The target was a stress responsive protein from Bacillales.

Target sequence: MNTSNIKHMVVFKLHGGKNNANAEQFLKISEEELTTIPGVEQFEVLRQVSAKADYDYGFSMVFANQAAYEAYNNHPVHTQYVAERWMKEVSSFQEIDFQIFE

Starting nanobody, numbered sequentially along the chain: QLQLVETGGGLVKPGGSLRLSCVVSGFKITNSVMAWVRQAPGKELEWVSSIVGSEDLTYYEDSVKGRFTISTDNAKNTLYLQMSSLKPEDTAVYYCARYGSSTSEPGKFHWGQGTQVTVSS

Computed backbone of the complex, before any changes:
């Protein structure tokens, strides 16, 4: 990951929390759909292992630069995913974007 | 700054209709995914419908499909929910919700104070 790369992270909860019976399917479908979008690299599905935060899951991905992230954010597949799945299934979330500090 | 103001709720008999409005300021609906969510007394928030801003792509919860219509008026920056064939089960506070779509407004759900819909004889 070079200094222009954007590490896009989101941490979230699903309705019903850790005991959501549909969590595994939501995570799988999210990975399948979002990784079809051009520019998505190093996509990872993450599980919370700390008691210090109130989110249960996470996604992590890398974009070449800010323009690539904005293209992803505005891509029809992404906006349809948000409208169809994210708004329905996610009860709370926080997005955080990083670049290498140099 | 960012504001969502819901109106149009009220008391209506079963089978009746209402149109909810959500006037948005601080961002453009055309750049966002917008939704209606509701909360019945003693229950969790329930997603009702979503719309992809200017794309006329809409999604509905199964229990409201065919009865509710989500739409926007981009010139007024306003989201609507046309509700028809209302049932007592639709009684709830209805909130307009937004998913942040820009780098200056990180993704969070945001909604206003809501508008009460009561379906009762």
């Amino acid at each position: 990951m070079n200094t222009s790369n954007i590490k896009h992270m989101v941490v979230f909860k699903l309705h019903g929390g850790k005991n959501n019976a549909n969590a595994e399917q939501f995570l799988k479908i999210s990975e399948e759909e979002l990784t079809t979008i051009p520019g998505v690299e190093q996509f990872e599905v993450l599980r919370q292992v700390s008691a210090k935060a109130d989110y249960d899951y996470g996604f992590s991905m890398v974009f070449a630069n800010q323009a690539a992230y904005e293209a992803y954010n505005n891509h029809p597949v992404h906006t349809q995913y948000v409208a169809e799945r994210w708004m329905k299934e996610v009860s709370s979330f926080q997005e955080i974007d990083f670049q290498i500090f140099e | 700054q960012l504001q969502l103001v819901e109106t149009g709720g009220g008391l209506v008999k079963p089978g009746g209709s209402l149109r909810l409005s959500c006037v948005v300021s601080g961002f453009k609906i055309t750049n966002s995914v917008m939704a209606w969510v509701r909360q019945a007394p003693g229950k969790e928030l329930e997603w009702v419908s979503s719309i992809v801003g200017s794309e006329d792509l809409t999604y509905y919860e199964d229990s409201v499909k065919g009865r509710f219509t989500i739409s926007t008026d981009n010139a007024k920056n306003t989201l609507y929910l046309q509700m028809s064939s209302l049932k007592p089960e639709d009684t709830a506070v209805y909130y307009c919700a937004r998913y942040g779509s820009s780098t200056s407004e990180p993704g969070k759900f945001h909604w206003g104070q809501g508008t009460q819909v009561t379906v009762s004889s």

All structures and outcomes described here were computed, and none was measured in an assay.

## Y59V

Against the starting design, the first parent, Y59V was predicted to leave binding about unchanged. Valine at this CDR2 position lay against the target's helical residues A83 and E84, as tyrosine had, suggesting that a small nonpolar group could cover the patch. The edit was not kept.

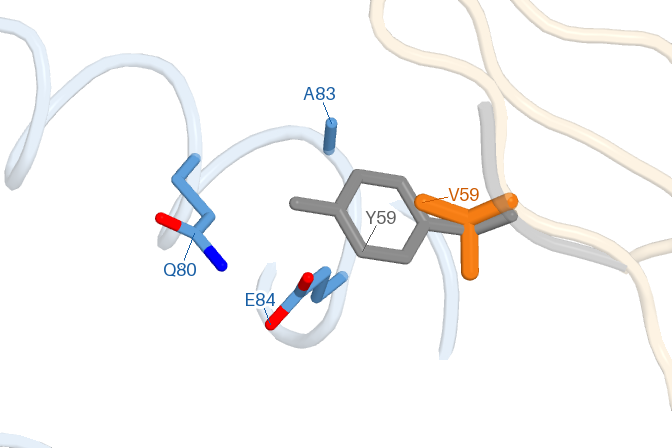
Y59V beside target Q80, A83 and E84, with the old side chain gray, the new one orange and target residues blue. Dashes in these pictures mark polar contacts in a single prediction; the text goes by what most predictions agree on, which may be fewer bonds.

## F109L

The F109L variant looked, in the model, like neither a better nor a worse binder than the parent. In CDR3, phenylalanine had spanned target W86, M87, V90, S91 and F93. Leucine reached only M87 and F93, hydrophobic contacts that apparently sufficed here. The parent kept F109.

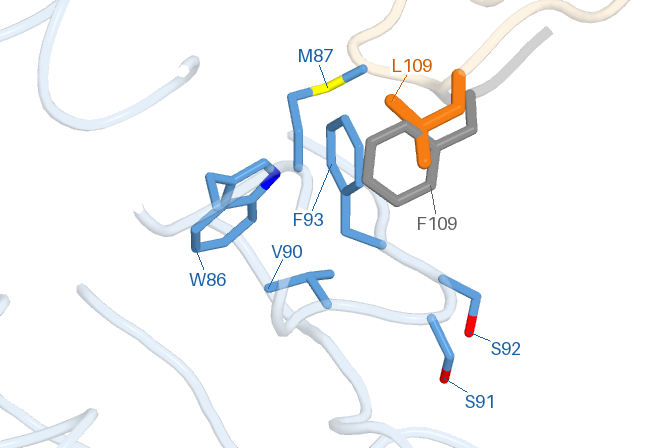
F109L among target W86, M87, V90 and F93.

## S50W+S102N+T103N

The predicted result of S50W+S102N+T103N was a large loss of binding. In the parent, CDR2's S50 hydrogen-bonded to the backbone of target A83, while in CDR3, S102 grazed target N73 and T103 rested on Y69 and E70. The variant could not be placed reliably and was dropped. Tryptophan may have been too bulky for the serine's site, but no edit was tested alone.

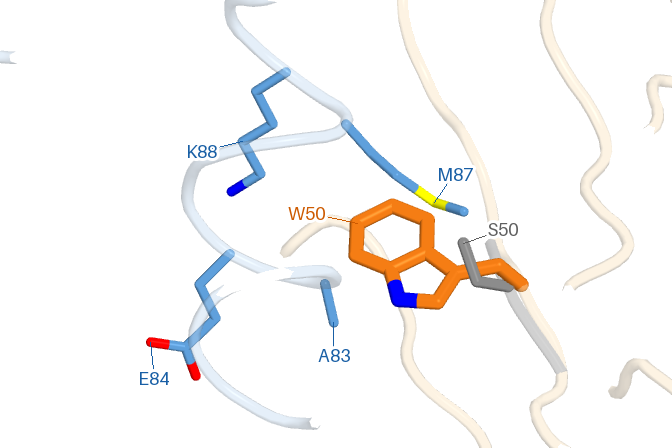
S50W near target A83, E84, M87 and K88, with the parent overlaid on the new pose.

## T103P

The computed effect of T103P on binding was roughly neutral. Threonine's packing against target Y69 and E70 gave way to glancing contacts with Q66 and E70. Elsewhere, binder A35 met target M87, perhaps offsetting the loss. The parent stayed as it was.

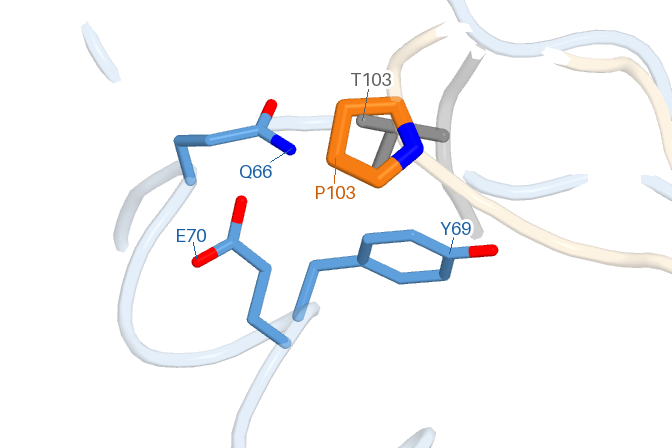
T103P beside target Q66, Y69 and E70.

## K108E

With K108E, the complex was expected to form more readily, and this variant became the parent. Lysine and glutamate at this CDR3 position each only brushed target F93, so the contacts did not explain the gain. Reversing the charge may have altered longer-range electrostatics or the loop's conformation.

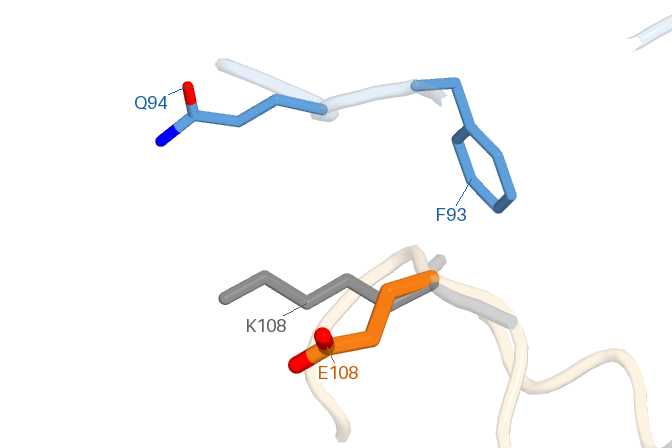
K108E near target F93 and Q94.

## L57I+S102D+S104A

According to the model, L57I+S102D+S104A left binding about level with the new parent. In CDR2, isoleucine sat more closely against target Q80 than leucine had. In CDR3, D102 lost the serine's faint contact with target N73, and position 104 had no lasting partner either way. Binder S101 gained a hydrogen bond to target N73, but the set brought no net benefit and was set aside.

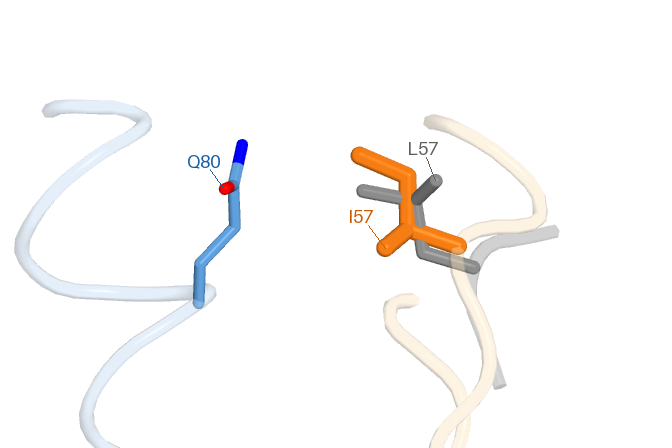
L57I beside target Q80.

## G107I

Against the parent, G107I was predicted to make a poorer binder. This CDR3 glycine had skimmed the target strand at F93, Q94 and E95, whereas isoleucine pressed against F93 and E95. The added packing did not help, possibly because a branched side chain restricted the backbone's shape or approach. Glycine stayed.

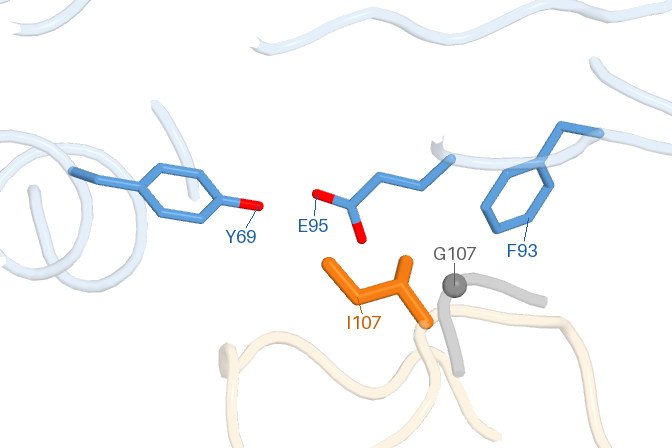
G107I beside target Y69, F93 and E95.

## G107Y

The modelled G107Y variant looked like a worse binder than the parent and was discarded. Tyrosine found no stable partner in place of glycine's light contacts. Binder S101 also lost its backbone hydrogen bond to target N73, and binder F109 lost target V90, suggesting that accommodating the ring disturbed CDR3 on both sides.

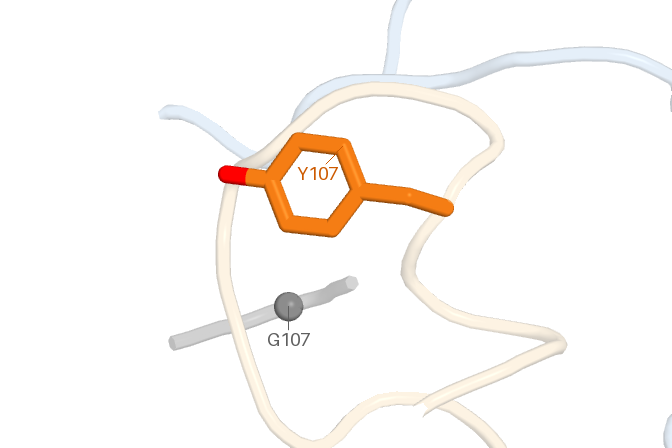
G107Y with the parent overlaid on the new pose and no target residue close enough to draw.

## F109M

Relative to the parent, F109M reduced predicted binding and was not kept. Methionine held target M87 and F93 but gave up W86 and V90, perhaps because a flexible chain covered the hydrophobic patch less fully than a ring. Leucine had kept the same partners without penalty in the earlier parent, however, so contacts alone did not account for the decline.

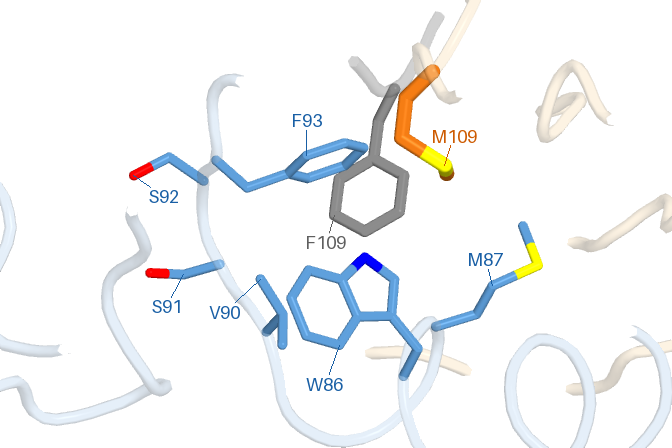
F109M among target W86, M87, V90 and F93.

## Y99L+S102D+F109Y

The computed effect of Y99L+S102D+F109Y on binding was strongly detrimental. CDR3's Y99 had nestled against target V82, W86, M87 and F93 and hydrogen-bonded to E95. Leucine lost that bond and both aromatic partners, lying instead on target T79, V82, A83 and M87. Binder Y109 no longer reached target V90, and D102 left target N73.

The binder also shifted, separating its V33 from target V82 and its V52 from target T79. Losing the ring at 99 was a plausible cause, though not an isolated one. The parent was retained.

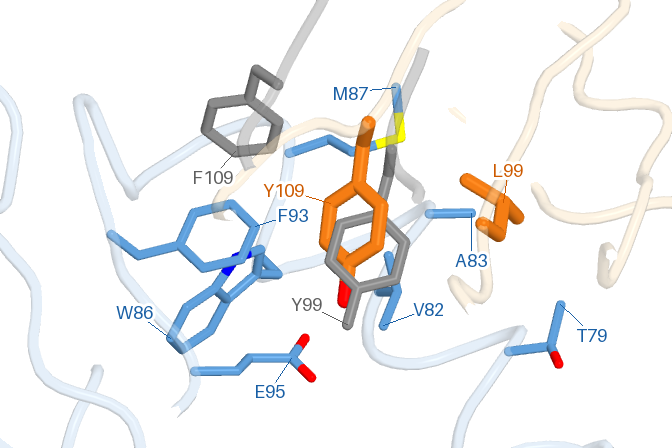
Y99L and F109Y among target V82, W86, M87, F93 and E95.

## S101L

With S101L, the complex was expected to form more readily. This CDR3 position kept its backbone hydrogen bond to target N73 and traded a hydrogen bond to E95 for packing against T79. Burying leucine beside the threonine's methyl group may have been worth more than a polar bond that competed with water. The variant, carrying K108E+S101L, became the parent.

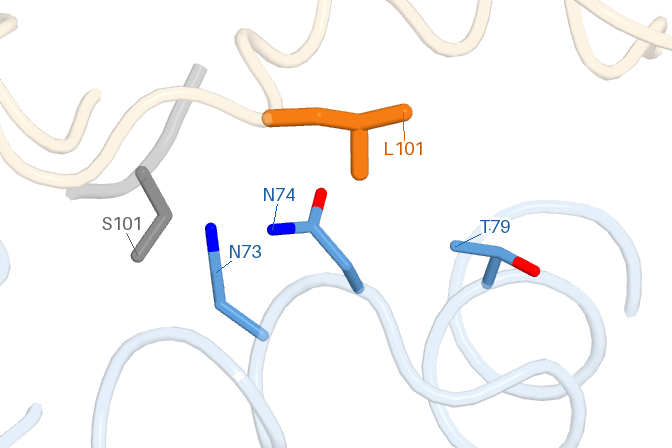
S101L near target N73, N74 and T79, with the previous parent overlaid on the new pose.

## Y59N

According to the model, Y59N decreased binding. In this parent, tyrosine hydrogen-bonded to target Q80 and covered A83 and E84, of which asparagine kept only E84. Since valine had earlier preserved the A83 contact at no evident cost, the position appeared to favor nonpolar surface. Tyrosine remained.

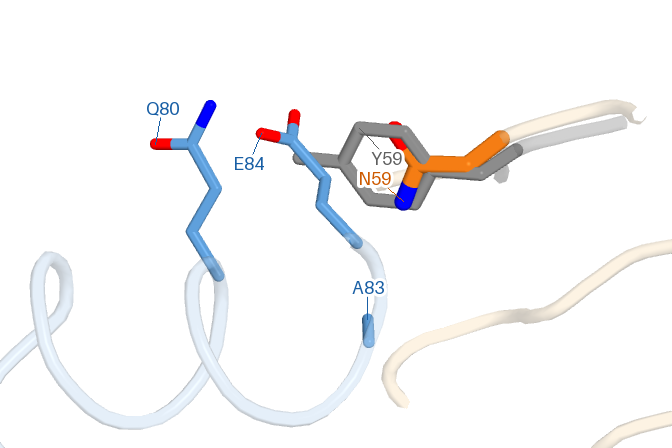
Y59N beside target Q80, A83 and E84.

## L57K+R98Y+F109S

Against the parent, L57K+R98Y+F109S was predicted to make a far poorer binder. Lysine gave up leucine's packing on target Q80 and merely grazed P76, while CDR3 position 98 stayed in marginal contact with target M87. Serine retained only target F93, losing W86, M87, V90, S91 and S92.

Binder Y59 exchanged its hydrogen bond to target Q80 for packing, and binder V33 and T103 lost target M87 and N73, respectively. Uncovering the hydrophobic patch probably contributed, but the edits' effects could not be separated. None was kept.

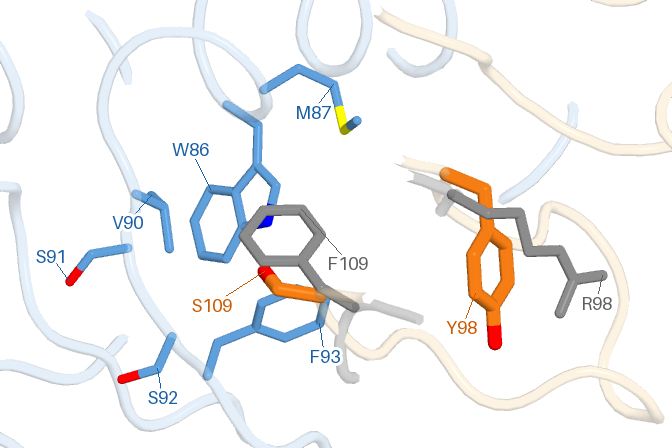
R98Y and F109S near target W86, M87, V90 and F93.

## G53P+L57I+S102D

The modelled G53P+L57I+S102D variant looked like a better binder than the parent and replaced it. Little changed at the edited sites: position 53 made no persistent contact, 57 still lay against target Q80, and 102 still brushed target N73. However, binder E55 now rested on target P76 and hydrogen-bonded to T79 and Q80. Binder Y59 lost its bond to target Q80, and F109 its contact with target S91.

Proline may have stiffened CDR2 in a shape that presented E55 to the helix. The other two edits had appeared in a neutral variant, but with S104A and on another parent, so the credit belonged to the set.

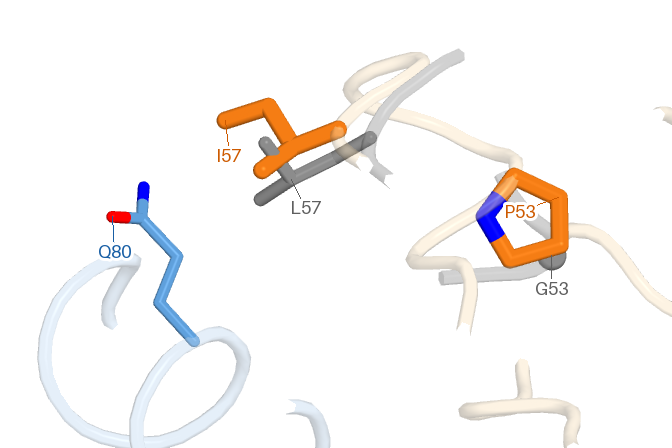
G53P and L57I with target Q80.

## G107D

Relative to the new parent, G107D reduced predicted binding and was dropped. Glycine had formed a backbone-to-backbone hydrogen bond with target E95. Aspartate lost it and leaned on target F93 and E95, bringing two negative charges together. Repulsion probably contributed, although the declines with isoleucine and tyrosine suggested a broader intolerance of side chains here.

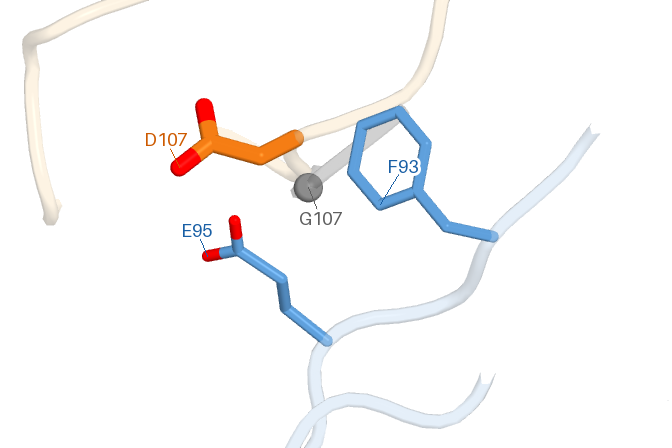
G107D beside target F93 and E95.

## Y99F

The computed effect of Y99F on binding was about neutral. Phenylalanine lost the hydrogen bond to target E95 but kept V82, W86, M87 and F93 and added H78. Binder F109 gained target S91 and S92, while binder V33 lost target M87. The ring therefore seemed to matter more than its hydroxyl. The parent kept Y99.

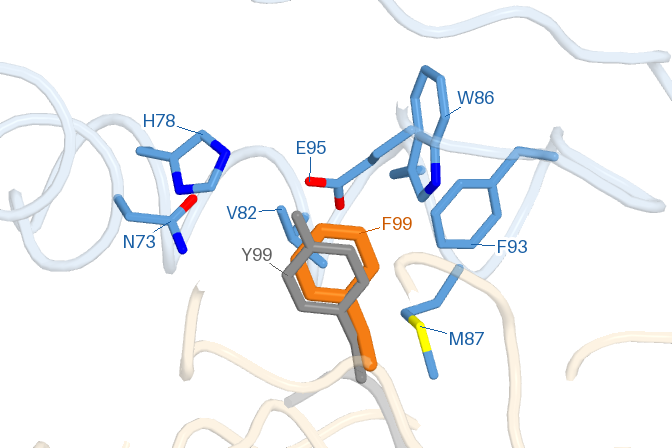
Y99F among target H78, V82, W86, M87, F93 and E95.

## The final design

The best design carried G53P+L57I+S101L+S102D+K108E. It was predicted to bind far better than the start, with a confidently modelled interface.

Final sequence: QLQLVETGGGLVKPGGSLRLSCVVSGFKITNSVMAWVRQAPGKELEWVSSIVPSEDITYYEDSVKGRFTISTDNAKNTLYLQMSSLKPEDTAVYYCARYGLDTSEPGEFHWGQGTQVTVSS

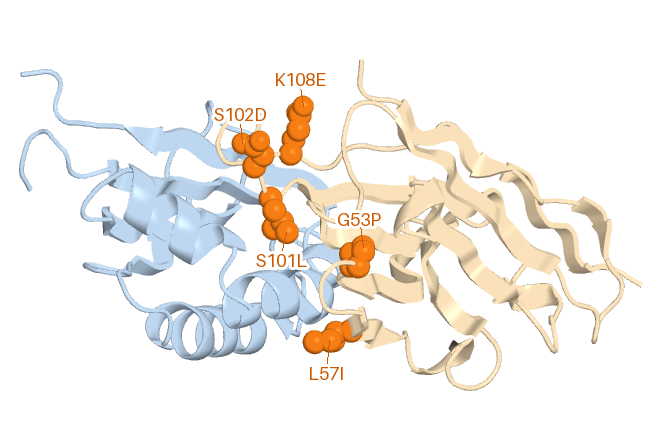
The final complex, with the target pale blue, the binder pale orange and side chains that differ from the start as orange spheres.

The predictions favored a binder that covered the target's hydrophobic patch of V82, W86, M87, V90 and F93. Tyrosine or phenylalanine suited binder position 99, and phenylalanine suited 109, where leucine was also tolerated in the starting design. Binder V33, A35 and W47 added packing around target M87.

Along the target's helical surface from P76 to E84, the favored binder placed leucine at 101, aliphatic side chains at 52 and 57, and tyrosine or valine at 59. Its hydrogen bonds came from S50, E55, Y99 and T103, and from the backbones of L101 and G107. Glutamate at 108 and the combination of P53, I57 and D102 were also preferred, despite adding no direct contact of their own.

The predictions argued against replacing binder G107, against asparagine at 59 or methionine at 109, and against the combinations that put tryptophan at 50, leucine at 99 or serine at 109.